Side-chain swaps in a minibinder against ubiquitin-related modifier 1

The target was the ubiquitin-related modifier 1 homolog from Protostomia, a small protein of the ubiquitin-like family. Its site was a largely hydrophobic patch of strands, bordered by polar loops and a short helical stretch.

Target sequence: MKVTLGWQGGAEALFGNVRQRTVDLNDISCVTDDCKITDGANRTDESKSTDSRVWTLRRLLVWLKKDSGFLTGNEELFFSGDSIRNGVMVLVNDVDWELLGELDYQLEPDDSVIFISTLHGG

Starting minibinder, 87 residues: SEPRRYAEKVNHGARMLYNQVRRIAGSGDVSERDKQSLRDYYAAFEAAREELMAVINDDARLPQAKRAFIAAHQNFMRRILELLLLI

A model of the two together, with the target as the first chain:
């Protein structure tokens, strides 16, 4: 599953001045501790909501901070815990993530996720 | 869930970003046509928000007003992103 990550409004400075990256989430599923799930018939309990193939924005942000290698600046200028710092907008396919469930939004193929740092007014 | 809260949070972010882009456009090489376009998209977003608030307690009209608000927001964000590429 390929998604496009973007940074604008100054946020790109925290990510090596890269404005856009395409990432194949299937290629990075083995980076998490849960990616060692065997190919056995009963890999996980179906009653659990944590499927290793499901990418929420929560999971994406944790990966972006800890495992991607993309962050070159001070993480406290972009992240607040496992979420986004106030002053950074998140747009999914040009829609504010507040309308889509925020961290619980499940990524779909070809989604565009853009992070925009808002400057101080005036 | 709560359309009023969503409208307030989304409006705050949209206003902050609008002010930021307008300030940059005022000091850069953005044409008057593009500046007017930005104002028009923002006005349409604000009108859709006002309509949503006007029907917030009208169960028959609320779903359409929510869809119109989301569409106007998306159109405005697309314009913002296009202008950010110019600067």
């Amino acid at each position: 599953m390929k998604v496009t990550l973007g940074w604008q409004g100054g946020a790109e400075a925290l990510f090596g001045n890269v404005r856009q990256r395409t990432v194949d989430l299937n290629d990075i599923s083995c980076v998490t501790d849960d990616c060692k799930i065997t190919d056995g018939a009963n890999r996980t309990d179906e009653s659990k909501s944590t499927d290793s193939r499901v990418w929420t924005l929560r999971r994406l942000l944790v990966w972006l901070k800890k495992d991607s290698g993309f962050l070159t600046g001070n993480e406290e200028l972009f992240f607040s815990g496992d979420s986004i710092r106030n002053g950074v907008m998140v747009l999914v396919n040009d829609v504010d993530w507040e309308l889509l469930g925020e961290l619980d939004y499940q990524l779909e193929p070809d989604d565009s996720v853009i992070f925009i740092s808002t400057l101080h007014g005036g | 869930s709560e359309p009023r809260r969503y409208a307030e949070k989304v409006n705050h972010g949209a206003r902050m970003l609008y002010n930021q882009v307008r300030r940059i456009a005022g000091s850069g090489d953005v044409s008057e046509r593009d500046k007017q376009s930005l104002r028009d998209y923002y006005a349409a977003f604000e009108a859709a928000r006002e309509e949503l608030m006007a029907v917030i307690n009208d169960d028959a009209r609320l779903p359409q007003a929510k869809r119109a608000f989301i569409a106007a927001h998306q159109n405005f964000m697309r314009r913002i992103l296009e202008l950010l590429l110019l600067i």

All structures and binding outcomes described here were computed from models of the complex, and none was measured.

The target's strands presented M89, L91, I114 and I116. Beside them, a loop carried N93, D94, V95 and D96 and led into helical E98 and L99, giving the site an acidic edge. The starting binder met this surface with helices 1 and 3. On helix 1, Y6, K9 and V10 lay along the acidic edge, L17 covered the strands, and Q20 reached the target's tail. On helix 3, H73, Q74 and R78 followed the loop, while M77, L81 and L84 extended across the strands.

1. The swap L81F, on the binder's helix 3, was predicted to weaken binding greatly. Leucine had nestled against the target's L91, I114 and I116, whereas the phenylalanine design could not be placed on the target with confidence. Both side chains are hydrophobic, so the trouble may have been the size and rigidity of the ring, though there was no reliable model in which to check this. The starting design remained the running best.

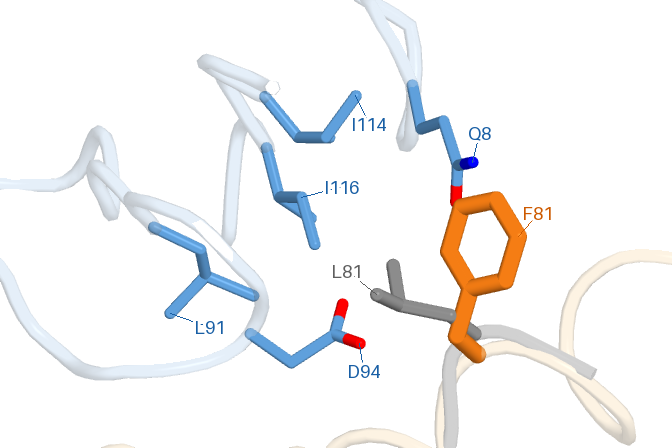
The binder's L81F swap, with the old side chain in gray, the new one in orange, and target residues Q8, L91, D94, I114 and I116 in blue. Only one of the repeated predictions is pictured each time, with dashes for its possible hydrogen bonds; a bond that most other predictions lack is treated as absent in the text.

2. With L81R at the same position, the design was predicted to bind more tightly. Arginine gave up leucine's hydrophobic contacts with the target's L91, I114 and I116 and formed a salt bridge with its D94. A long, flexible chain with a positive tip can reach from a hydrophobic patch to a neighboring acid, which plausibly helped in this particular binder. L81R was carried forward.

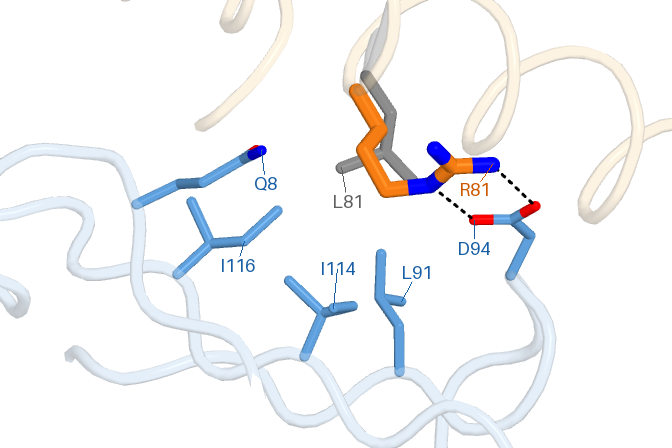
L81R on the binder, shown with target residues Q8, L91, D94, I114 and I116.

3. M77Y, one turn earlier on helix 3, left predicted binding about the same. Methionine had touched the target's M89, L91 and D94, and tyrosine kept M89 and L91 but lost D94. Elsewhere, the target's Q8 gained a backbone hydrogen bond with the binder's R81 and a contact with its L85. These shifts may have offset one another, and the running best kept methionine.

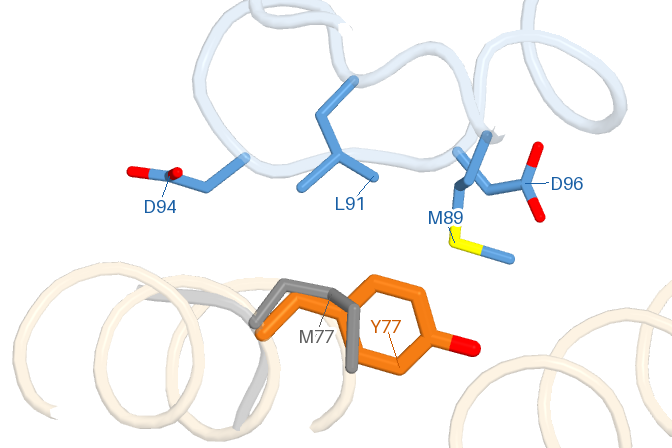
M77Y on the binder, beside target residues M89, L91, D94 and D96.

4. The design carrying H73V, also on helix 3, was predicted to bind far more weakly. Histidine had rested against the target's V95, D96 and L99 and hydrogen-bonded to the backbone of D96. With valine, no dependable arrangement of the complex emerged. Valine is shorter, has no side-chain hydrogen-bonding group and is less at home in a helix, and any of these could have loosened the hold on the loop. Histidine stayed.

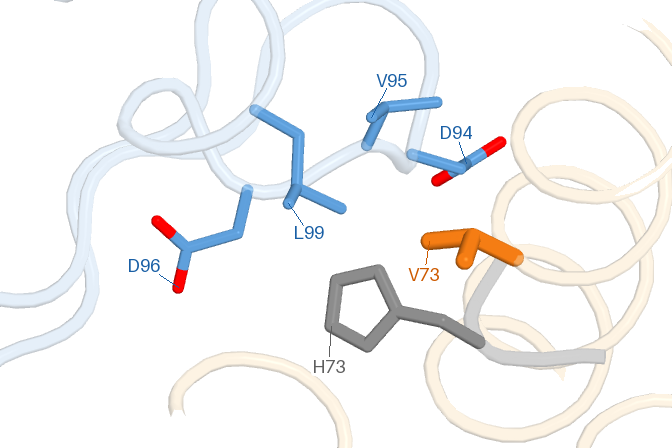
The binder's H73V swap with target residues D94, V95, D96 and L99.

5. A25L, on helix 1, was predicted to strengthen binding. Neither alanine nor leucine made lasting contact with the target, so the contacts did not explain the gain. An indirect effect on how the binder's helices sat together was possible, but unconfirmed. The running best now carried A25L and L81R.

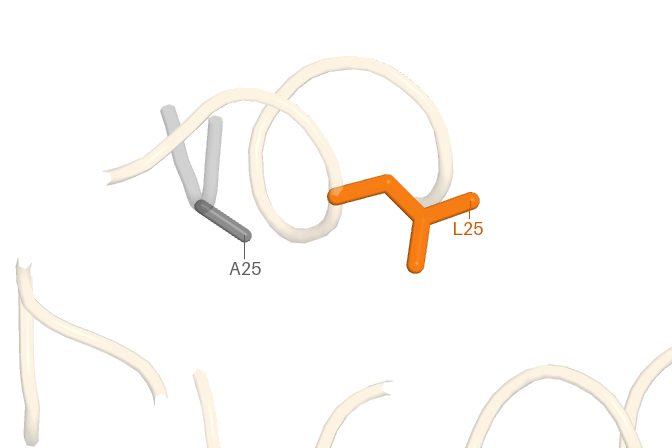
A25L, with the old binder laid onto the new pose and no target residue near enough to draw.

6. M77A, on helix 3, was predicted to strengthen binding by a large margin. Alanine still met the target's L91 and D94, as methionine had in the running best. Its neighbors gained contacts: the binder's H73 recovered its hydrogen bond to the backbone of target D96, which had lapsed in the running best, and the binder's R81 settled against target L91. Removing bulk between these neighbors probably let the helix seat more snugly. M77A joined A25L and L81R in the running best.

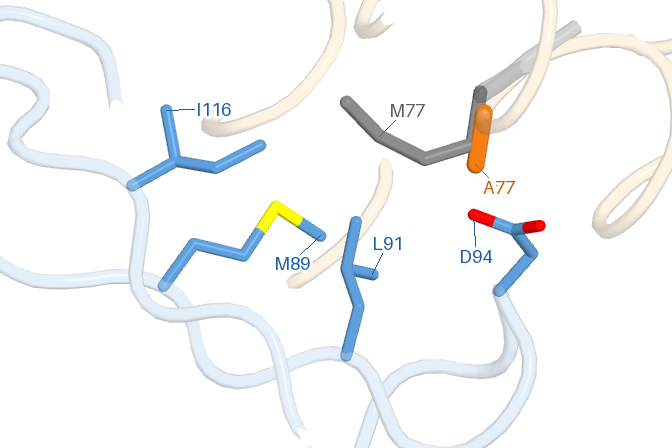
M77A on the binder, with target residues M89, L91, D94 and I116.

7. The helix 1 swap K9R made no appreciable difference to predicted binding. Lysine and arginine each leaned against the target's E98. Both are long and positively charged, and they appeared to suit this acidic edge equally well. The swap was not kept.

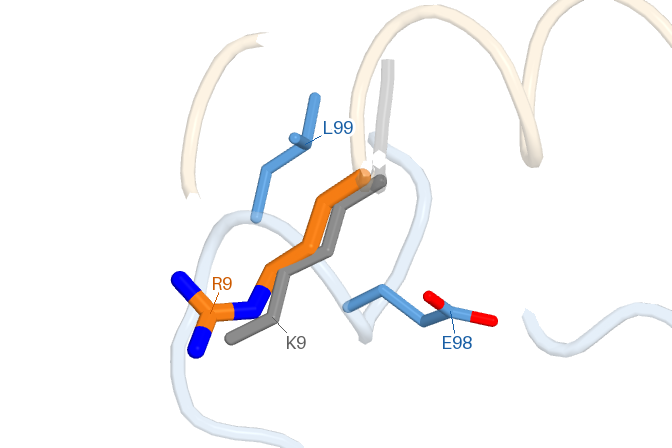
The binder's K9R swap near target residues E98 and L99.

8. With I70L, on helix 3, the design was predicted to bind about as tightly as the running best. Isoleucine had sat against the target's V95, while leucine only grazed V95 and L99. The two have the same size and differ in branching, so the exact shape here seemed to matter little. Isoleucine was retained.

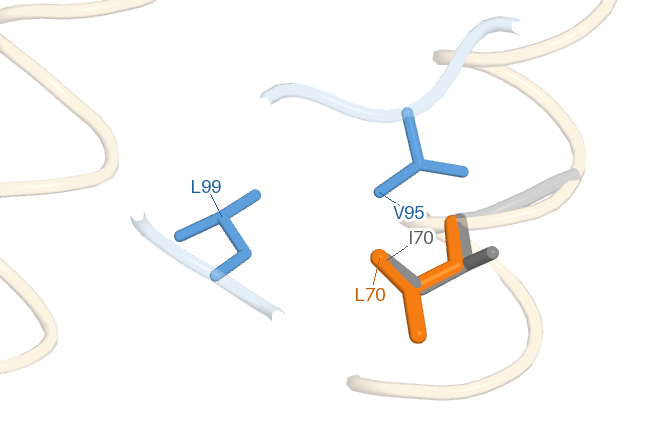
I70L on the binder, alongside target residues V95 and L99.

9. A77G, on helix 3, left predicted binding essentially unchanged. Glycine only brushed the target's L91 and D94, which alanine had contacted properly. The binder's Q74 lost its contact with target D94, and its R81 no longer lay against target Q8 and L91. In exchange, the binder's R78 met target D94, its L84 met target Q8, and its L85 formed a backbone hydrogen bond with target R19. The result suggested that smallness mattered more at this position than alanine's own contacts. The running best kept alanine.

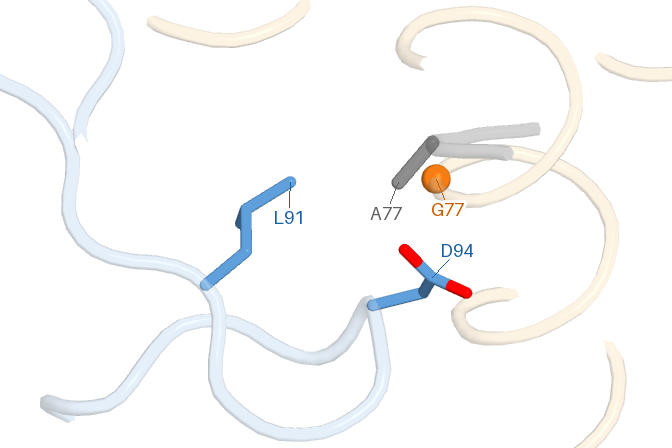
The binder's A77G swap with target residues L91 and D94.

10. V10W, on helix 1, was predicted to weaken binding sharply. In the running best, valine had made only glancing contact with the target's L99. Tryptophan pressed against L99 more fully, but the hydrogen bond from the binder's H73 to the backbone of target D96 disappeared. The large ring may have propped this end of the interface apart, so that a fuller local contact came at the expense of the overall fit. The swap was dropped.

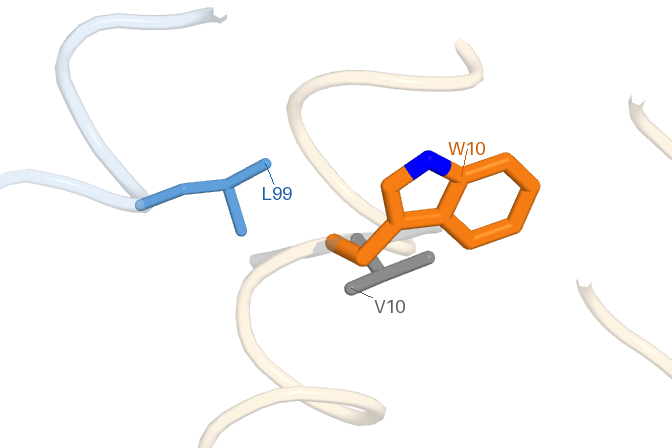
V10W on the binder, shown with target residue L99.

11. The design with L17F, further along helix 1, was predicted to bind much like the running best. Leucine had contacted the target's M89, and phenylalanine reached both M89 and L91. At the same time the binder's A77 lost its contact with target L91, so the ring seemed to take over a surface that was already covered. Leucine stayed.

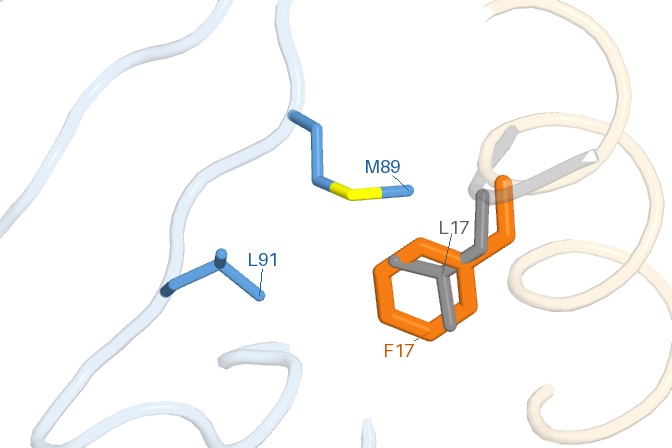
The binder's L17F swap beside target residues M89 and L91.

12. L85A, near the end of helix 3, had a neutral effect on predicted binding. Leucine had lain against the target's R19, whereas alanine only skimmed Q8 and R19. Since most of the side chain could go without an evident cost, this outlying contact probably contributed little. The running best was unchanged.

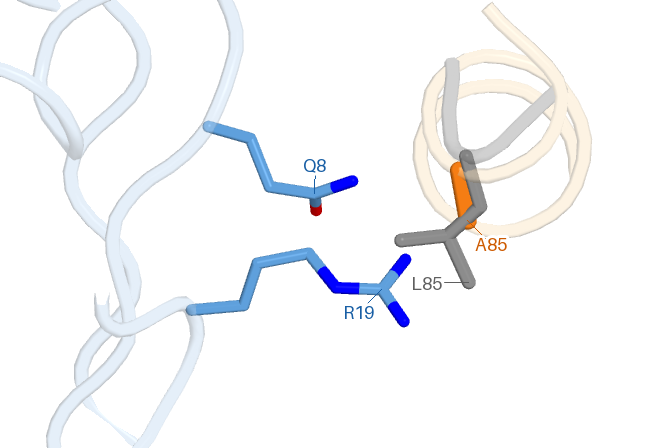
L85A on the binder, with target residues Q8 and R19.

13. A68D, earlier on helix 3, was predicted neither to strengthen nor to weaken binding. Neither residue was in sustained contact with the target. An added negative charge might be unwelcome near an acidic site, but this one apparently lay too far from the interface to matter. It was not carried forward.

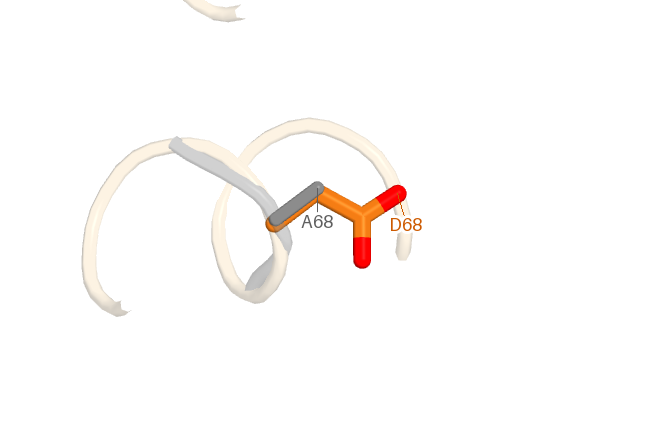
The binder's A68D swap, with no target residue close enough to be shown.

14. With V10A, on helix 1, predicted binding held about level. Alanine, like valine, made only faint contact with the target's L99. Taken together with V10W, this suggested a position that could lose bulk freely but had limited room to gain it. Valine remained in the running best.

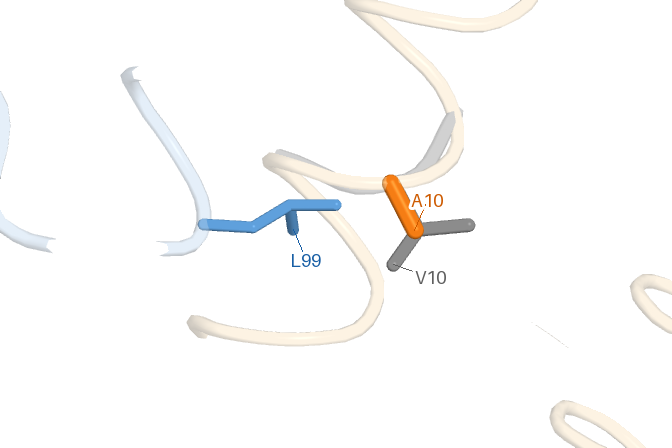
V10A on the binder, next to target residue L99.

15. R81L, which restored the starting residue on helix 3, left predicted binding about where it was. Arginine had lain along the target's Q8, L91 and I114 and formed a salt bridge with D94. Leucine lost the bridge, contacted L91, I114 and I116, and kept the backbone hydrogen bond with Q8, while the binder's A77 lost touch with target L91. Arginine's advantage in design 2 was therefore no longer evident once A25L and M77A were present. Perhaps the helix now sat so that either side chain served, a reminder that the value of a swap can depend on the rest of the sequence. Arginine stayed.

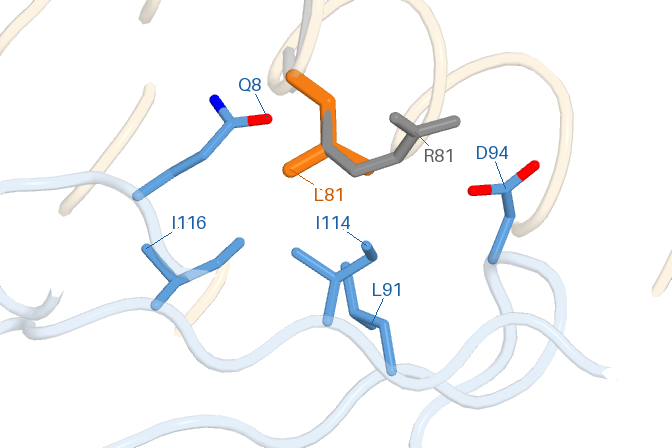
The binder's R81L swap among target residues Q8, L91, D94, I114 and I116.

16. The helix 1 swap M16W gave a design predicted to bind about as well as the running best. Methionine had rested on the target's V88 and M89, and tryptophan instead covered M89, I116 and T118. The binder's R78 and L85 gained contacts with target D94 and Q8, respectively. On helix 1, however, K9 parted from target E98, L17 parted from target M89, and R23 lost its hydrogen bond to the backbone of target S117. The ring seemed to rearrange the interface without a net benefit, and methionine was kept.

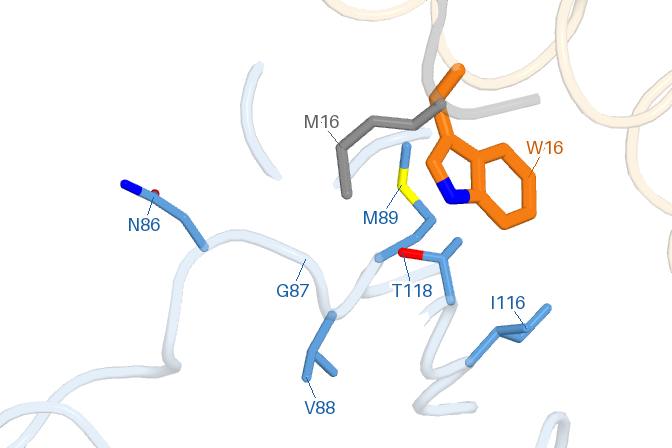
M16W on the binder, with target residues N86, G87, V88, M89, I116 and T118.

The best design overall was design 6, which combined A25L, M77A and L81R and was predicted to bind far more tightly than the start, with a confidently modelled interface.

Final sequence: SEPRRYAEKVNHGARMLYNQVRRILGSGDVSERDKQSLRDYYAAFEAAREELMAVINDDARLPQAKRAFIAAHQNFARRIRELLLLI

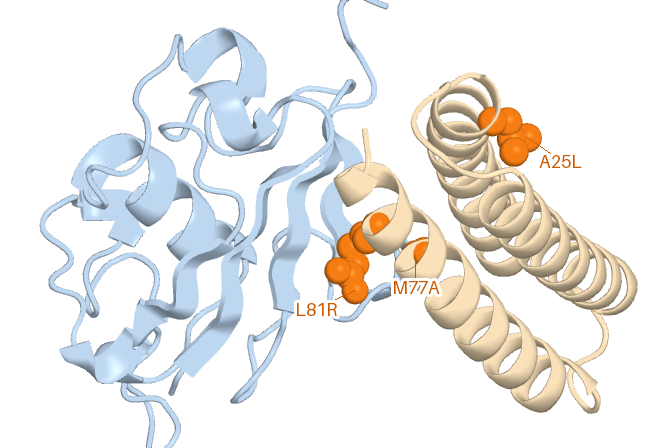
The whole final complex, with the target in pale blue, the binder in pale orange and the side chains that differ from the start as orange spheres.

The predictions favored a binder that laid helix 3 closely along the target's loop from N93 to D96. In the final model, the binder's H73 hydrogen-bonded to the backbone of target D94 and D96, its Q74 to the backbone of target N93, and its R78 and R81 formed salt bridges with target D94. Of these, histidine at 73 appeared especially important, while Q74 and R78 were never varied. Binder position 77 did best with a small residue, alanine or glycine. Position 81 accepted arginine or leucine, with arginine ahead only in the starting background.

On helix 1, the models favored keeping hydrophobic side chains at binder positions 16 and 17 over the target's M89, although aromatic replacements added nothing. Lysine or arginine served at 9, and valine or alanine at 10. The binder's Y6, H12, Q20 and R23 also contacted the target but went untested, and leucine at 25 helped for reasons the contacts did not reveal. The swaps to avoid, according to the predictions, were valine at 73, tryptophan at 10 and phenylalanine at 81. Overall, they favored a close fit that preserved hydrogen bonds to the target's loop backbone over extra bulk at the interface.